# Design review: a minibinder for Phosphoribosyl-ATP pyrophosphatase from Pyrodictium

Target sequence: MTGSSCLGFLEELDRVIEQRAREMPEGSYTARLLRDPGLAARKLGEEAAEAMVEALIGTRERLVEEAADLLYHLMVLLRLRGASLCDVARALEARAGWRRG

Starting binder sequence: SEEEEKKLRITALNFAVNAVLVQIVAMYAERGDLEKAQEYGDALREVNRLADDPDLTLDEIISELEEKLDEYEKALEELAAQ

The structures and binding effects described here are all computed predictions; none has been measured.

## Helix 2, from Ile57 to Arg42

The first mutant pairs Gln38→Arg with Asp52→Ser, both on the binder's helix 2. Gln38 packs against the target's Ile57, while Asp52 forms salt bridges with the target's Arg42 and Lys43 but sits near the like-charged Glu46. Our calculations indicate that the pair favors complex formation with the target, so both edits carry forward into the current lead. Arg38 keeps the Ile57 contact and adds a salt bridge to the target's Glu54, and Ser52 hydrogen-bonds to Arg42. Easing the repulsion from Glu46 may help, but the two contributions can't be separated.

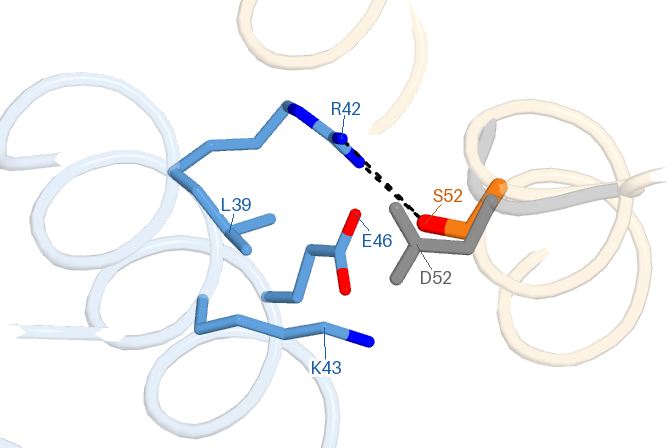
Asp52→Ser, with the old side chain in gray, the new one in orange, and target residues Leu39, Arg42, Lys43 and Glu46 in blue. Only one of the repeated predictions is pictured each time, with dashes for its possible hydrogen bonds; the discussion ignores those that don't recur across predictions.

## Helix 1 beside Arg42 and Glu46

The next mutant makes one edit, Asn14→Ser, on helix 1. Asn14 packs against the target's Arg42 and Glu46. The predicted binding outcome, with the current lead as the point of comparison, is a gain, and Ser14 carries forward. The shorter side chain still packs on Arg42 and now hydrogen-bonds to Glu46. A small polar group probably suits this spot between two charged residues.

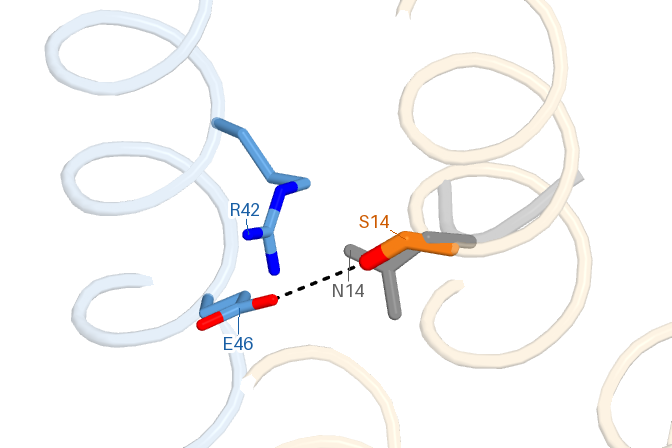
Asn14→Ser beside target residues Arg42 and Glu46.

The same position then takes a bulky aromatic, Ser14→Phe, in place of the serine that touches Arg42 and Glu46. Per the model, this edit probably lowers affinity for the target, and by a large margin; the lead stays as it was. The prediction no longer settles on a reliable placement for the complex, so no new contacts can be read. Phenylalanine is much larger than serine and can't replace its hydrogen bond, which may be why.

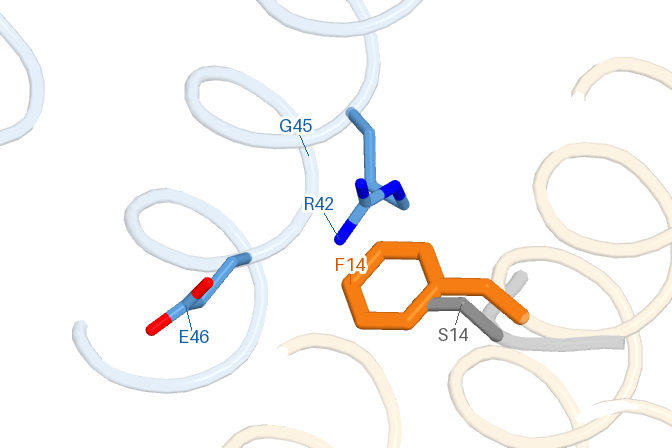
Ser14→Phe beside target residues Arg42, Gly45 and Glu46.

## Around Ile57

Ala26→Ser on helix 1 and Ala37→Tyr on helix 2 come together. Ala26 makes only slight contact with the target's Leu56, and Ala37 packs on its Ile57. For this pair, predicted binding to the target is far lower, and neither edit is kept. The modelled complex is too uncertain to show what either new side chain does. The added bulk of tyrosine is a plausible cause, though serine's share is unknown.

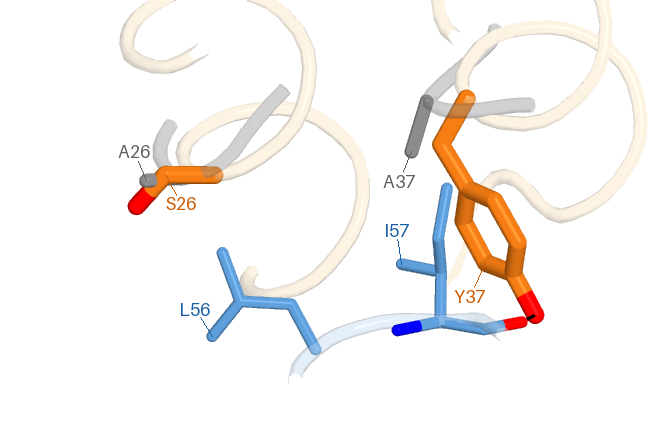
Ala26→Ser and Ala37→Tyr, with target residues Leu56 and Ile57.

Arg38→Glu reverses the charge at a position that bridges to the target's Glu54 and packs on Ile57. This edit is worth a look, because it is predicted to impair binding to the target; Arg38 stays. Glu38 only grazes Ile57. Nearby, the binder's Arg45 picks up Glu54 but gives up its salt bridges to the target's Glu50 and Glu66. A negative charge is likely a poor match for this acidic stretch.

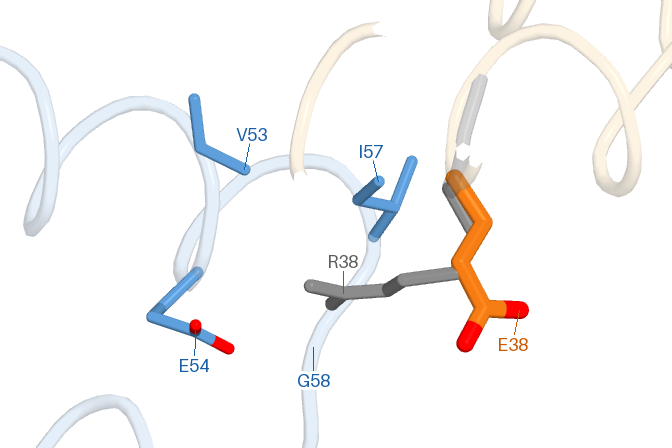
Arg38→Glu, with target residues Val53, Glu54, Ile57 and Gly58.

Now consider Arg38→Val together with Ala51→Trp. Arg38 has the contacts just described, and Ala51, further along helix 2, lightly touches the target's Arg42 and Glu46. Relative to the current lead, the predicted affinity of this binder for the target is greatly lowered, and both edits are dropped. No dependable interface emerges from the model. Valine can't form the salt bridge to Glu54 and tryptophan is far larger than alanine; either could contribute.

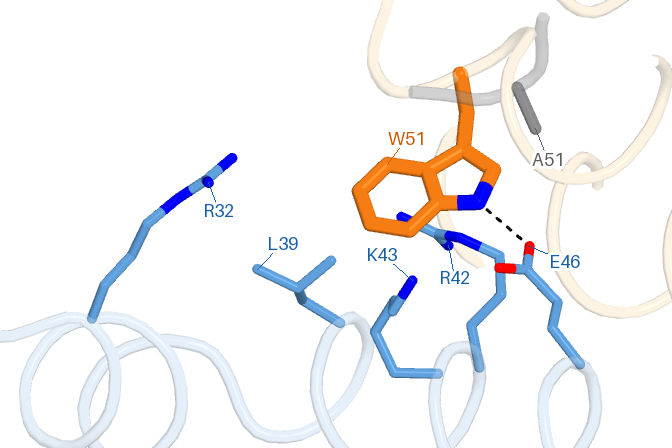
Ala51→Trp, with target residues Arg32, Leu39, Arg42, Lys43 and Glu46.

## Positions 11 and 45

This mutant combines Thr11→Asn on helix 1 with Arg45→Tyr on helix 2. Thr11 packs on the target's Arg42. Arg45 forms salt bridges with the target's Glu50 and Glu66 but lies close to its Arg62, a like charge. Our calculations indicate that the pair favors complex formation with the target, and both edits join the current lead. Asn11 hydrogen-bonds to Arg42 and to the backbone of Gly38. Tyr45 packs on Glu50 and Glu66 and hydrogen-bonds to Glu54, Arg62 and Glu66. An uncharged side chain that can hydrogen-bond may sit more easily among these mixed charges, though Asn11 could account for some of the gain.

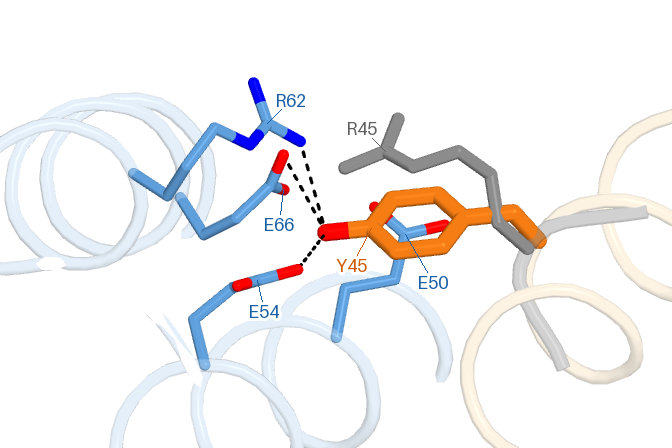
Arg45→Tyr, with target residues Glu50, Glu54, Arg62 and Glu66.

## Helix 2 near Arg42, and its edge at Ile57

Leu34→Ile and Ala51→Tyr are tried together. Leu34 brushes the target's Ile57, and Ala51 has light contact with Arg42 and Glu46. The predicted binding outcome, against the current lead, is a loss, so neither is kept. Ile34 touches Ile57 much as leucine did. Tyr51 packs on and hydrogen-bonds to Arg42, but Ser52 loses its own hydrogen bond there. The new contact may largely replace an old one rather than add to it.

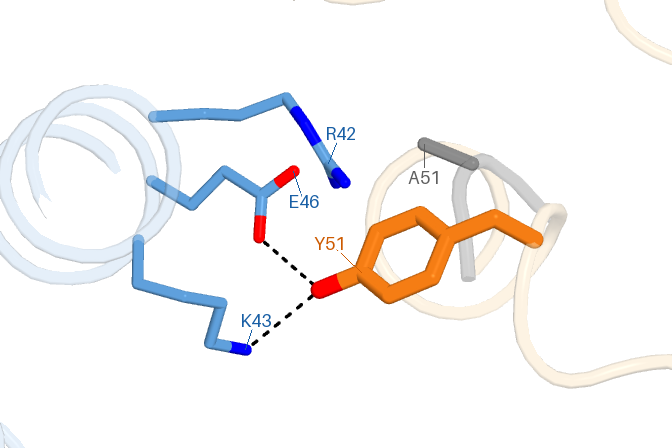
Ala51→Tyr, with target residues Arg42, Lys43 and Glu46.

The next mutant pairs Ala29→Lys on helix 1 with the same Leu34→Ile. Both original residues make only slight contact with the target's Ile57. Per the model, the pair probably does not alter affinity for the target, and the lead is unchanged. Lys29 packs on Leu56 and Ile57, while Ile34 has no lasting target contact. Elsewhere, the binder's Lys7 bridges to the target's Asp36 and Val25 reaches Leu56. The contacts don't explain why these additions bring no benefit.

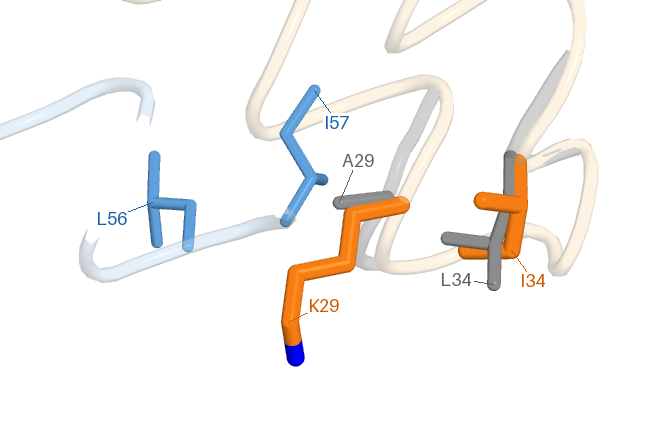
Ala29→Lys and Leu34→Ile, with target residues Leu56 and Ile57.

Ala29→Lys is then tested alone, again replacing an alanine that barely meets Ile57. For this edit, predicted binding to the target is steady, and the lead keeps Ala29. Lys29 again packs on Leu56 and Ile57, but Tyr45 loses its hydrogen bond to Arg62. The gain and the loss may roughly cancel.

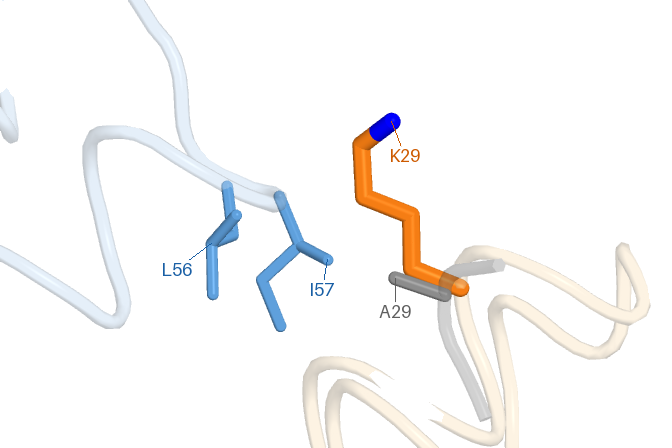
Ala29→Lys, with target residues Leu56 and Ile57.

## The acidic row: Glu46, Glu50, Glu54 and Glu66

Tyr45→Arg restores the starting residue at 45, alongside Ala51→Pro. Tyr45 packs on and hydrogen-bonds with the acidic row and Arg62; Ala51 lightly touches Arg42 and Glu46. The pair is worth a look, because it is predicted to impair binding to the target, and it is set aside. Arg45 forms salt bridges with Glu50, Glu54 and Glu66 but again lies near Arg62. Pro51 packs on Arg42, while Ser52 loses its hydrogen bond there. Proline fits poorly within a helix, so the loss can't be pinned on Arg45 alone.

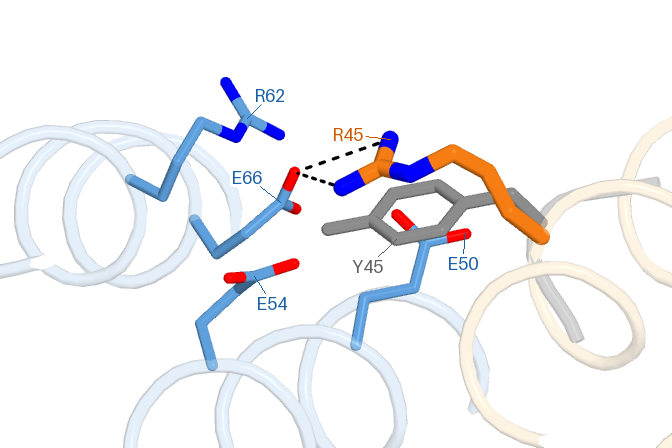
Tyr45→Arg, with target residues Glu50, Glu54, Arg62 and Glu66.

Consider Tyr45→Asn with Asn48→Lys. Tyr45 has the contacts above, and Asn48 packs on the target's Glu46 and hydrogen-bonds to Glu50. Relative to the current lead, the predicted affinity of this binder for the target is greatly lowered, and the lead stands. Asn45 barely reaches Glu50. Lys48 still packs on Glu46 and gains a salt bridge to Glu50, while Leu44 and Ala51 pick up contacts with Val53 and Arg42. Those additions probably don't make up for what the smaller side chain at 45 gives away.

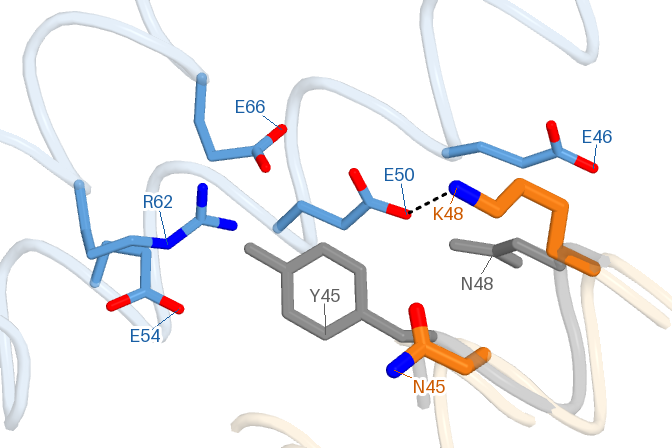
Tyr45→Asn and Asn48→Lys, with target residues Glu46, Glu50, Glu54, Arg62 and Glu66.

## Leu44 and the helix 1 core

Arg38→Ile and Leu44→His change two helix 2 positions. Arg38 bridges to Glu54 and packs on Ile57; Leu44 packs on the target's Ala49 and Glu50. Our calculations indicate that the pair strongly disfavors complex formation with the target, and neither is kept. The model offers no trustworthy pose to inspect. Losing the charge at 38 and the greasy side chain at 44 may both matter.

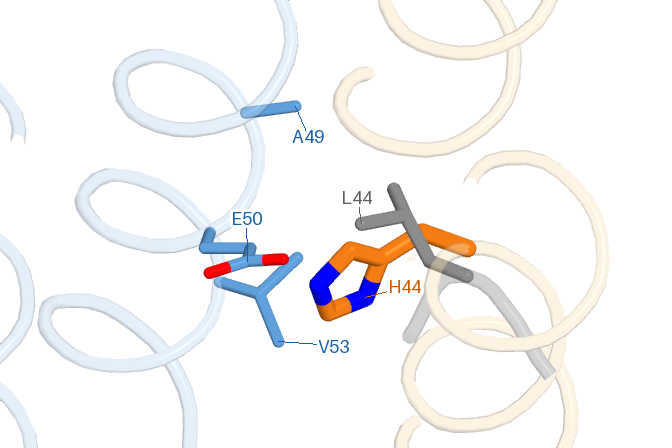
Leu44→His, with target residues Ala49, Glu50 and Val53.

Phe15→Lys and Ala29→Leu both fall on helix 1. Phe15 packs on the target's Arg42, and Ala29 makes slight contact with Ile57. The predicted binding outcome, compared with the current lead, is a heavy loss, so Phe15 and Ala29 remain. The new interface can't be read with confidence. Lysine would bring a positive charge towards Arg42, a likely problem, though the effect of Leu29 isn't isolated.

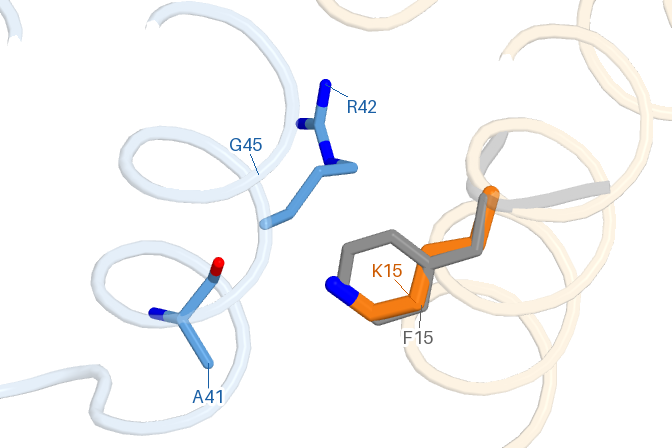
Phe15→Lys, laid onto the earlier design's pose, with target residues Ala41, Arg42 and Gly45.

Leu44→Glu comes with Tyr45→Phe. Leu44 packs on Ala49 and Glu50, and Tyr45 combines packing with hydrogen bonds to Glu54, Arg62 and Glu66. Per the model, the pair probably lowers affinity for the target by a wide margin, and the lead is unchanged. Glu44 packs on Ala49 and Val53, and Phe45 on Glu50, Glu54 and Glu66, without the hydrogen bonds. A charge against nonpolar surface and the missing hydroxyl are both plausible costs.

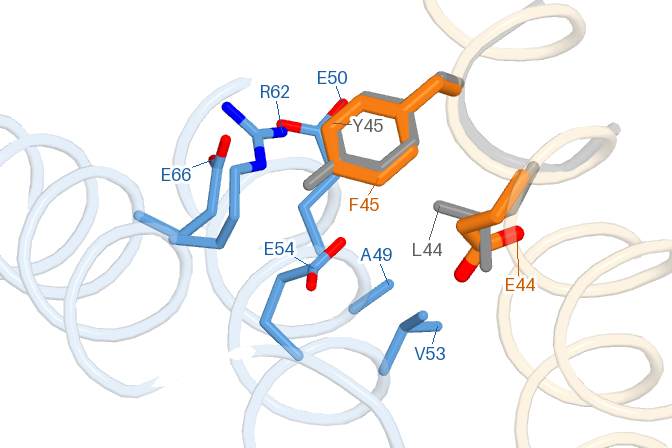
Leu44→Glu and Tyr45→Phe, with target residues Ala49, Glu50, Val53, Glu54, Arg62 and Glu66.

Ala37→Ile joins Leu44→Asn. Ala37 packs on Ile57, and Leu44 on Ala49 and Glu50. For this pair, predicted binding to the target is far lower, and both original residues stay. The complex is again not placed reliably. Asparagine is a poor substitute for leucine's nonpolar packing, and the larger isoleucine may add to the trouble.

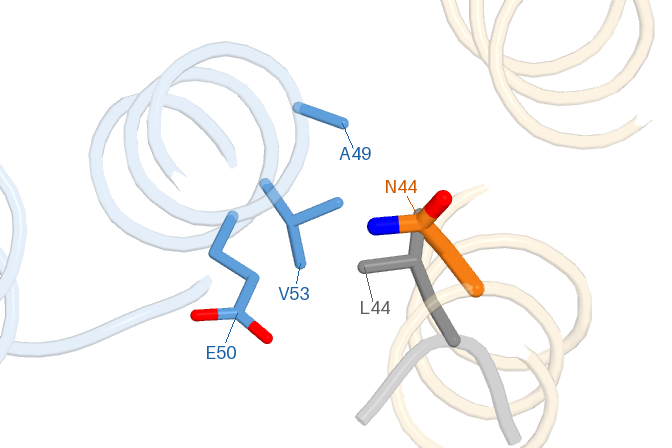
Leu44→Asn, with target residues Ala49, Glu50 and Val53.

## The resulting design

The best design is the lead that carries Asn11, Ser14, Arg38, Tyr45 and Ser52. It is predicted to bind far better than the starting binder.

Final binder sequence: SEEEEKKLRINALSFAVNAVLVQIVAMYAERGDLEKAREYGDALYEVNRLASDPDLTLDEIISELEEKLDEYEKALEELAAQ

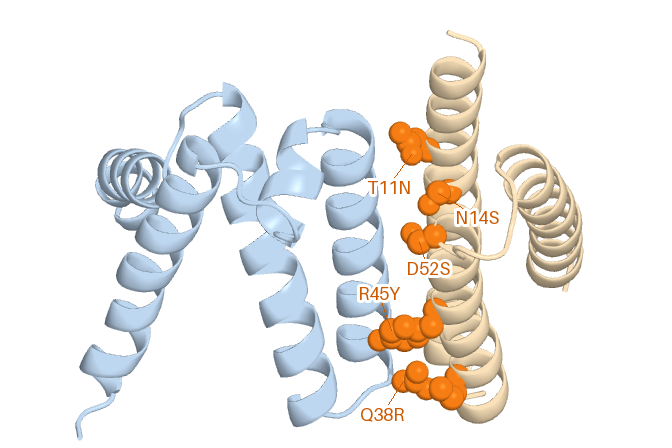
The whole final complex, with the target in pale blue, the binder in pale orange, and side chains that differ from the start as orange spheres.

## What this target wants from a binder

The predictions favor two helices that divide the work. On helix 1, position 14 wants a small polar side chain: serine improves on asparagine, and phenylalanine fails badly. Asn11 and Phe15 complete the contact with Arg42, though neither position was tested alone.

On helix 2, the acidic row favors a positive charge at 38, where glutamate alone weakens predicted binding. Position 45 favors tyrosine, which packs and hydrogen-bonds at once; arginine, asparagine and phenylalanine all appear in weaker mutants, each with a second edit. Leu44 looks like a nonpolar anchor on Ala49, since every mutant with a polar or charged replacement falls far behind, again always in company.

Keep alanine at 37 and 51, where mutants with larger residues all lose ground, though never in isolation. Position 29 tolerates lysine without benefit. Above all, the predictions advise against judging an edit by its new contacts alone: several mutants gain contacts and still do no better.